# Mutating a nanobody against Cmr5

The target was the archaeal CRISPR type III-B/RAMP module-associated protein Cmr5.

Target sequence: MSEIEEFVKALVKGDHKKAVEIAKAVLEESQLKDKWVELAWRGWLAGLEKLSQTSLIVSLMNGLSSEDAKRYANYLESLAQVFSSNLPDRSGFAKGFLKSWVDLLNSYAALKEDRSSQ

Starting nanobody, numbered sequentially along the chain: EVQLVESGGGLVQAGESLRLSCAASGSISDFSAVGWYRQPPGKQREGVAAIILKDSINYAESVKGRFAISKANAKNTVYLQMNSLRPEDTAVYYCKVFLGNTYYWGQGTQVTVSS

The predicted pose of the binder on its target:
């Protein structure tokens, strides 16, 4: 089971303590990760620790709809495509950082949709 | 408090294999992360392999395909199988675990690979 899947389970449940624990566990092994993937996890942890109401990660904790999460994922995937195709110096950022967000948001949307049908 | 004891190190020739063990005093199913690090002579300690959460496994690029991390929950032990060893794998190998908000290190076991 991927680290993102376990993290998303905590986000969908609104389990702040568990989400923070998972992000910290992932970051303890950050030497083994691509630097752009690591940057995404550091941003998620920082957002959860600040509890800023304008941050996207906190919005997921607070019950952002599956449809809105899909819209964010689609935006970020489109941006990642542009960076990968047109800005080779930004390809690592697109494949690491933006893709990590796309994976998070799609996993969140899928799990949120499944829980609402139960 | 968690105590970790590594074993299985030694002197081997290039191309040979070793299996490291890390015995833990707590239940390894409770650890959020378990991993192996190494410190080559005169260098900083570096990550080698980790199991994050239940089954997310990560490797340093330099050991992919040669090393395999595993755990045996019933034996409270984490393993590192090291195949096709090279002289650059010479290091003190450390077990590390993350539980709650704290990490714990073992004492280390020396691995020396002669050419």
């Amino acid at each position: 089971m991927s680290e993102i899947e376990e993290f998303v389970k905590a986000l969908v449940k609104g389990d702040h303590k568990k989400a923070v624990e998972i992000a910290k566990a992932v970051l303890e092994e950050s030497q083994l990760k691509d630097k752009w993937v690591e940057l995404a996890w550091r941003g998620w942890l920082a957002g959860l620790e600040k509890l800023s109401q304008t941050s996207l990660i906190v919005s997921l904790m607070n019950g952002l709809s599956s449809e809105d999460a899909k819209r964010y994922a689609n935006y970020l995937e489109s941006l990642a495509q542009v960076f990968s195709s047109n800005l080779p110096d930004r390809s690592g950022f697109a494949k690491g950082f933006l893709k990590s967000w796309v994976d998070l948001l799609n996993s969140y949307a899928a799990l949120k949709e499944d829980r609402s049908s139960q | 408090e968690v105590q970790l004891v590594e074993s299985g190190g030694g002197l081997v020739q290039a191309g040979e294999s070793l299996r490291l063990s890390c015995a833990a005093s707590g239940s390894i199913s409770d650890f959020s992360a378990v991993g192996w690090y190494r410190q080559p002579p005169g260098k900083q300690r570096e990550g080698v392999a980790a199991i994050i959460l239940k089954d997310s496994i990560n490797y340093a690029e330099s050991v992919k395909g040669r090393f395999a991390i595993s755990k045996a929950n019933a034996k409270n032990t984490v393993y590192l199988q090291m195949n096709s060893l090279r002289p650059e794998d010479t290091a003190v190998y450390y077990c590390k675990v993350f539980l709650g908000n704290t990490y714990y290190w073992g004492q280390g076991t020396q691995v020396t690979v002669s050419s």

Every structure and every effect on binding here was computed, not measured.

## Step 1: A50N and K96Y

The binder's A50, in CDR2, lay against target E29, while its K96, in CDR3, formed salt bridges with target E28 and E29. With A50N and K96Y included, the binder was predicted to underperform the starting design. No reliable pose emerged. Removing a positive charge beside glutamates was a plausible cost, although neither mutation was tested alone.

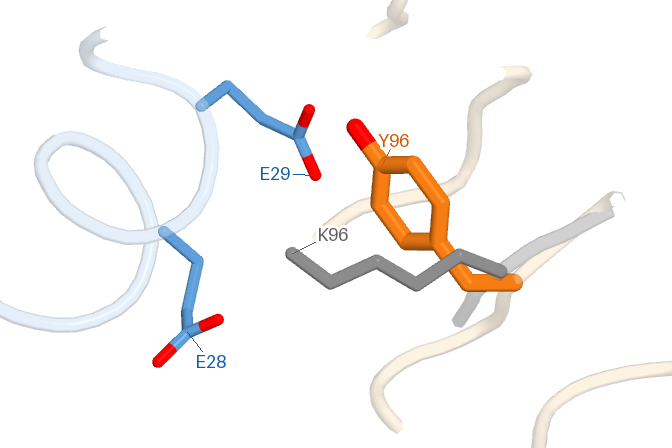
K96Y, laid onto the earlier design's pose, near target E28 and E29, with the old side chain gray, the new one orange and target residues blue. Dashes in these pictures mark polar contacts in a single prediction; the discussion ignores those that don't recur across predictions.

## Step 2: L53M

The binder's CDR2 residue L53 rested against target E3, E6 and I22. Put simply, L53M made the modelled binder stick less tightly. Its placement became uncertain, perhaps because flexible methionine filled this spot less snugly than leucine.

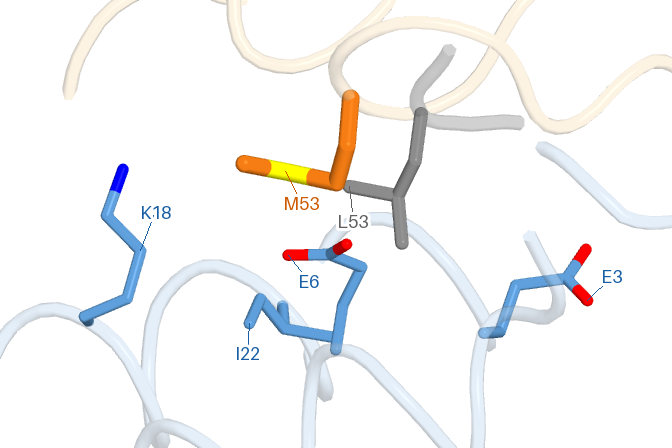
L53M near target E3, E6, K18 and I22.

## Step 3: A50T and F98H

The binder's A50 touched target E29, and F98, in CDR3, lay across target K24, A25 and E28. In the predictions, A50T with F98H was a regression. The complex could not be modelled with confidence. Both mutations made nonpolar contact residues more polar, and either could have been responsible.

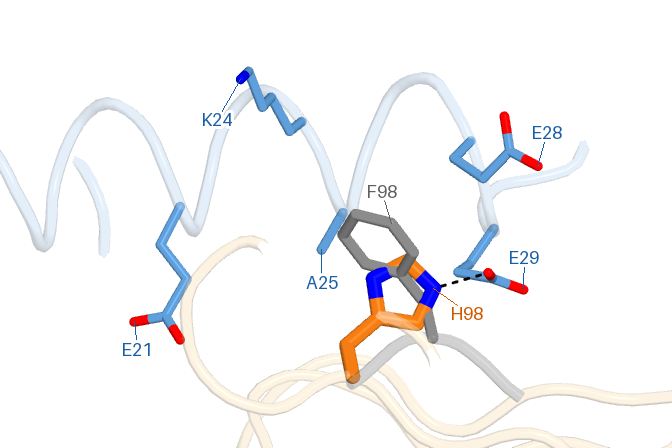
F98H near target K24, A25 and E28.

## Step 4: F98I

This step changed only the binder's F98, the ring covering target K24, A25 and E28. F98I was judged likely to give a far worse binder. No dependable pose was found. Isoleucine is also hydrophobic, so the flat shape of the ring probably mattered.

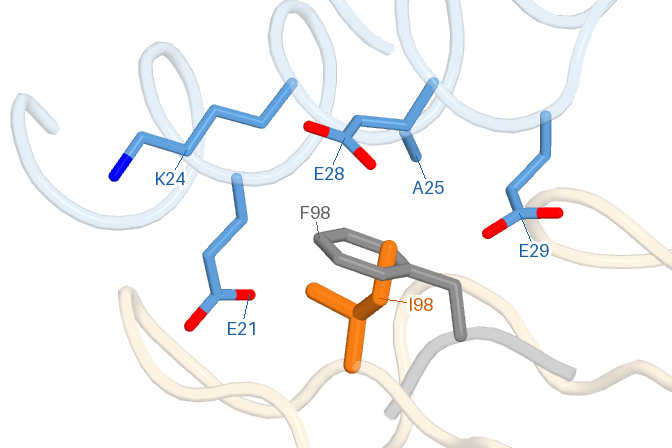
F98I near target K24, A25 and E28.

## Step 5: A33S

The binder's A33, in CDR1, only grazed target A25 and E29. Compared with the starting design, A33S produced tighter predicted binding, and it was carried forward. Serine sat against target E29 and hydrogen-bonded to it, while binder Y37 lost its packing there. A small hydroxyl-bearing side chain apparently suited the nearby carboxylate.

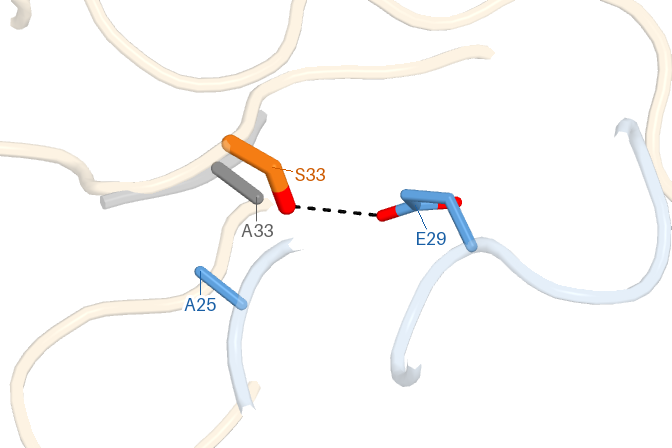
A33S near target A25 and E29.

## Step 6: S32L and N101D

The binder's S32, in CDR1, brushed target A25, and its N101, in CDR3, brushed target K24. The expectation from the model was that S32L with N101D strengthened binding, so both were kept. Leucine settled against target E21 and A25, while aspartate made no lasting contact. The added packing offered an explanation, but the two contributions were not separated.

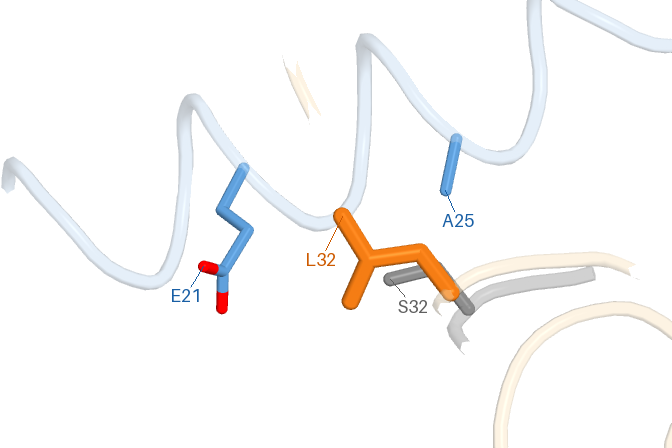
S32L near target E21 and A25.

## Step 7: L53V

The binder's L53 now contacted target E6 and I22. Carrying L53V, the binder was expected to fall short of the best design so far. Valine touched target E3 and E6, and its backbone hydrogen-bonded to target S2, but the I22 contact disappeared. Binder Y37 gained contacts as S33 lost its packing against target E29. Valine was probably too short to reach the hydrophobic I22.

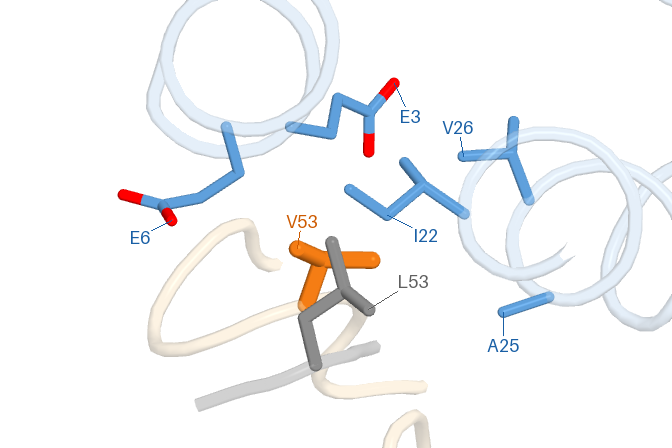
L53V near target E3, E6 and I22.

## Step 8: S33A and F98L

The binder's S33 hydrogen-bonded to target E29, and F98 covered target K24, A25 and E28. In short, S33A with F98L made the predicted grip much weaker. The binder had no trustworthy placement. Losing the hydroxyl, the ring or both could have explained this.

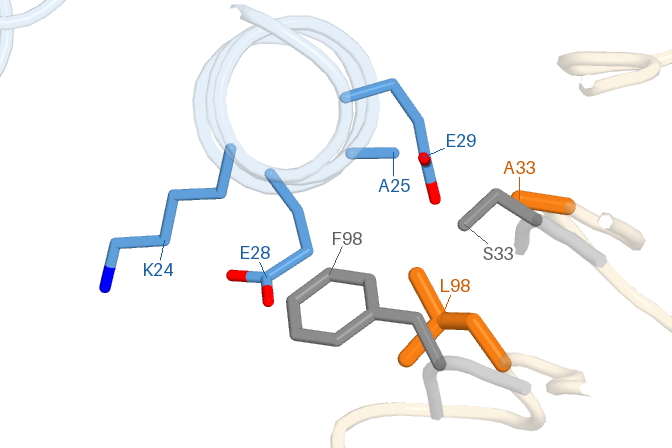
S33A and F98L near target K24, A25, E28 and E29.

## Step 9: D101W

The binder's D101 had no persistent partner on the target. D101W registered as a large computed regression from the best design so far. The pose became uncertain, and the earlier contacts did not explain why. Tryptophan may have been too bulky, or the negative charge may have been useful near target K24.

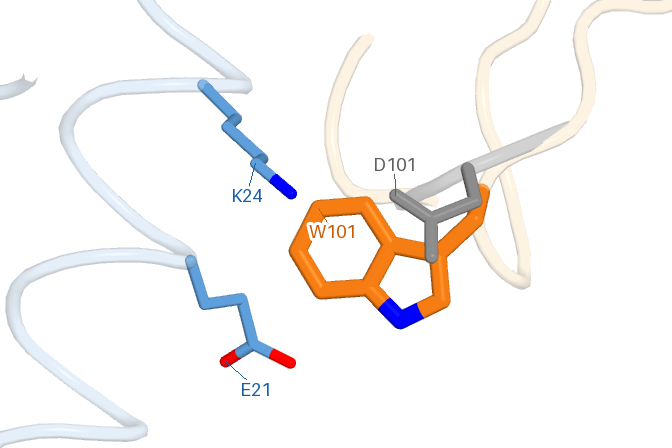
D101W, laid onto the earlier design's pose, near target E21 and K24.

## Step 10: F98L

Here the binder's F98, against target K24, A25 and E28, was replaced while S33 stayed. The prediction for F98L was a much worse binder. Leucine touched only target A25. Binder Y103 gained contact with target E28, but K96 lost its packing and backbone hydrogen bond there, and S33 lost its packing against target E29. The ring seemed to support its neighbors as well as cover the helix.

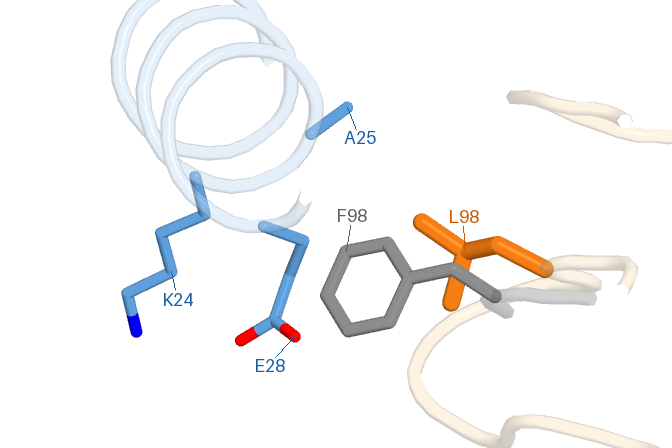
F98L near target K24, A25 and E28.

## Step 11: L32T and S56A

The binder's L32 lay against target E21 and A25, and S56, in CDR2, hydrogen-bonded to target E3. Relative to the best design so far, L32T with S56A gave far looser predicted binding. No convincing pose remained. The pair removed both a large nonpolar side chain and a hydroxyl, leaving the cause unresolved.

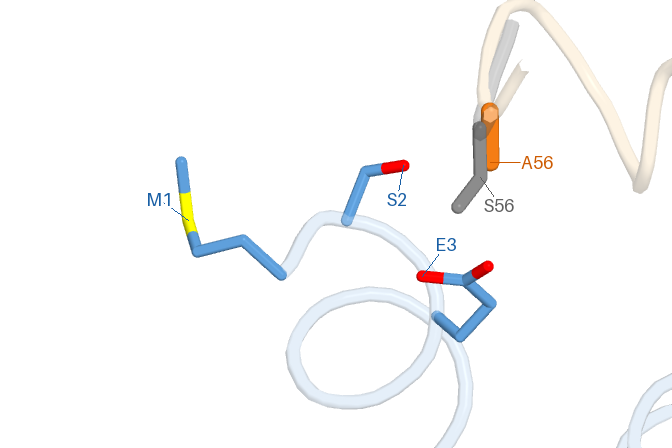
S56A near target M1, S2 and E3.

## Step 12: F98Y and Y103T

The binder's F98 spanned target K24, A25 and E28, while Y103, also in CDR3, skimmed E28. The model suggested that F98Y with Y103T strengthened binding, and both were carried forward. Tyrosine lay against target A25 and E28, and threonine hydrogen-bonded to E28, although binder L32 lost contact with A25. Keeping a ring while gaining a hydrogen bond plausibly helped, but neither mutation could be credited alone.

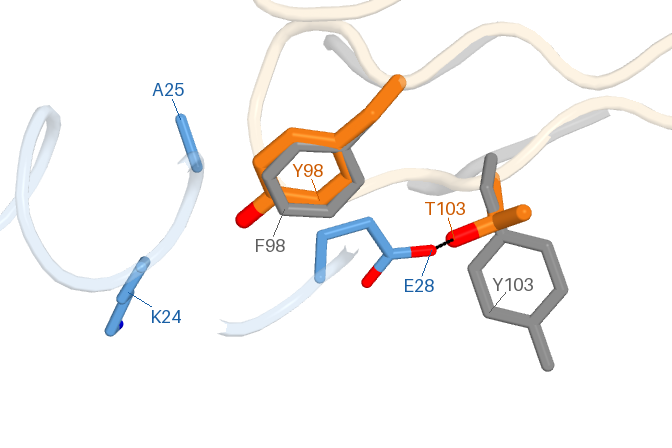
F98Y and Y103T near target K24, A25 and E28.

## Step 13: I52R

The binder's I52, in CDR2, nestled among target E3, V26 and E29. With I52R present, the binder was predicted to trail the best design so far by a wide margin. It could not be placed reliably. Despite the nearby negative charges, this site probably needed a compact hydrophobic group against V26 and the glutamates' carbon chains.

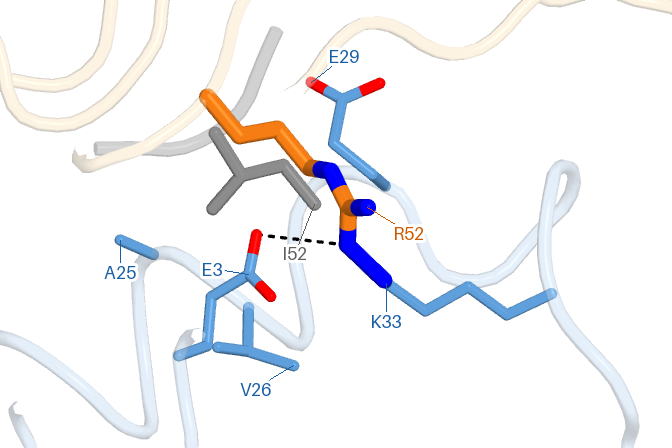
I52R near target E3, V26 and E29.

## Step 14: S33Q and D55T

The binder's S33 hydrogen-bonded to target E29, whereas D55, in CDR2, had no regular contact. Simply put, S33Q with D55T made the modelled binder hold much less tightly. Glutamine kept the hydrogen bond, and threonine just reached target M1. Binder L32 and Y37 gained contacts, while K96 lost its packing against target E28. Glutamine may have crowded the site, but the contacts did not account for so large a drop.

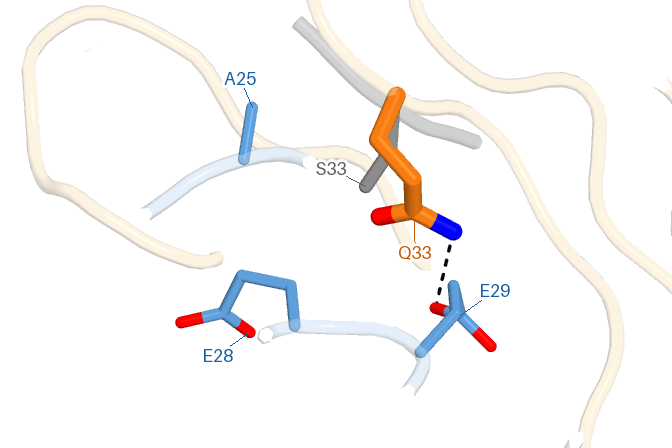
S33Q near target A25, E28 and E29.

## Step 15: L53M

The binder's L53, touching target E6 and I22, was changed to methionine again, now in the updated design. The computed result for L53M was a setback. Methionine retained target I22 but lost E6, and binder I52 lost contact with target E3. Leucine's length and branching seemed to fit better than either methionine or valine.

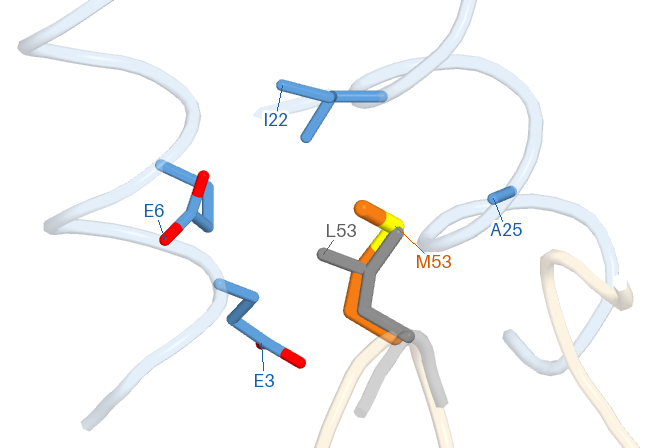
L53M near target E3, E6 and I22.

## Step 16: S56G

The binder's S56 lay against target E3 and hydrogen-bonded to it. S56G was assessed as probably neutral for predicted binding, and it was not adopted. Glycine only brushed target S2 and E3, but binder N58 picked up a hydrogen bond to E3, which may have compensated. The serine hydroxyl therefore appeared dispensable here.

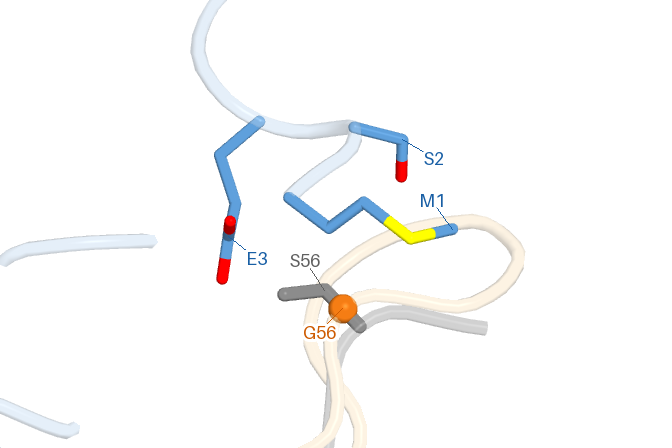
S56G near target M1, S2 and E3.

## Step 17: Y98P and D101Q

The binder's Y98 rested on target A25 and E28, and D101 by now formed a salt bridge with target K24. Against the best design so far, Y98P with D101Q produced much looser computed binding. Proline touched only target E28, and glutamine found no stable partner. New contacts from binder L32, L53 and N58 apparently could not offset the combined loss of ring and charge.

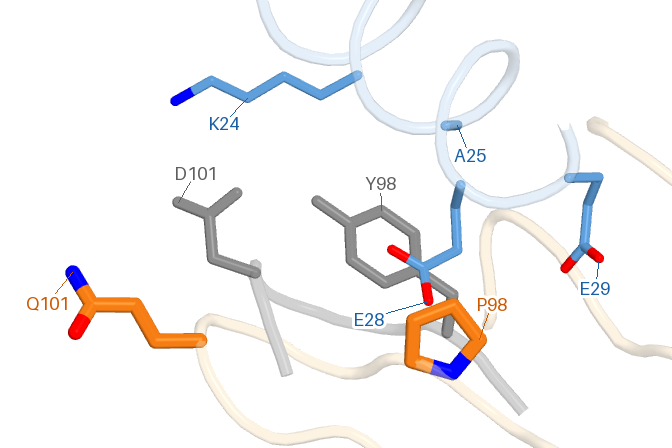
Y98P and D101Q near target K24, A25 and E28.

## Step 18: A50Y and Y59R

The binder's A50 touched target E29, and Y59, also in CDR2, grazed target L32. The forecast was that A50Y with Y59R greatly weakened binding. The new tyrosine contacted target E29 and L32 and hydrogen-bonded to the E29 backbone, while arginine remained marginal. The binder's own L32 regained contact with target A25. These added contacts did not explain the outcome, and neither mutation was isolated.

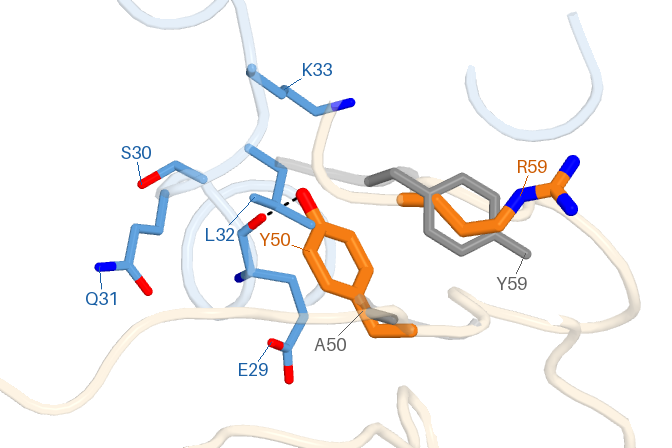
A50Y and Y59R near target E29, Q31 and L32.

## The final design

The best design overall came from step 12 and carried S32L, A33S, F98Y, N101D and Y103T. It had a confidently modelled interface and was predicted to bind far better than the start.

Final sequence: EVQLVESGGGLVQAGESLRLSCAASGSISDFLSVGWYRQPPGKQREGVAAIILKDSINYAESVKGRFAISKANAKNTVYLQMNSLRPEDTAVYYCKVYLGDTTYWGQGTQVTVSS

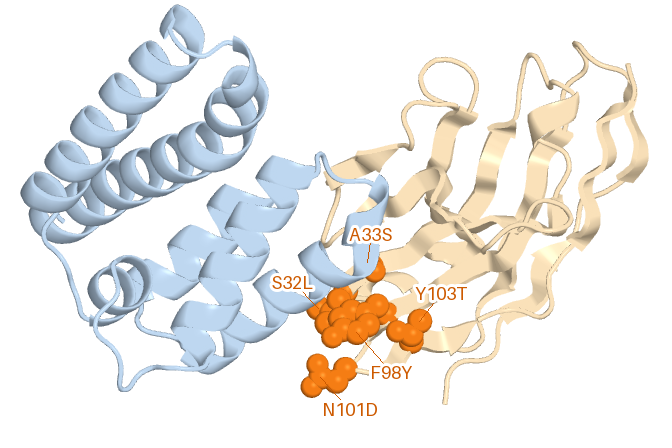
The final complex, with the target pale blue, the binder pale orange and side chains that differ from the start as orange spheres.

## What this target wants from a binder

The predictions favored hydrogen-bond donors and a positive charge around target E28 and E29, supplied by binder S33, Y37, K96 and T103. Beside these, they favored phenylalanine or tyrosine at binder position 98, over target A25 and E28. They also favored branched hydrophobic side chains in CDR2, with isoleucine at 52 against target V26 and leucine at 53 against target E6 and I22.

Binder L32 against target E21 and D101 opposite target K24 were favored as a pair. Evidence for a small residue at binder position 50 was weaker, since every replacement came with another mutation. Binder position 56 tolerated glycine.

The predictions argued against aliphatic side chains at binder position 98, arginine at 52, methionine or valine at 53, and tryptophan at 101. On this glutamate-rich surface, a side chain's shape appeared to matter alongside its charge.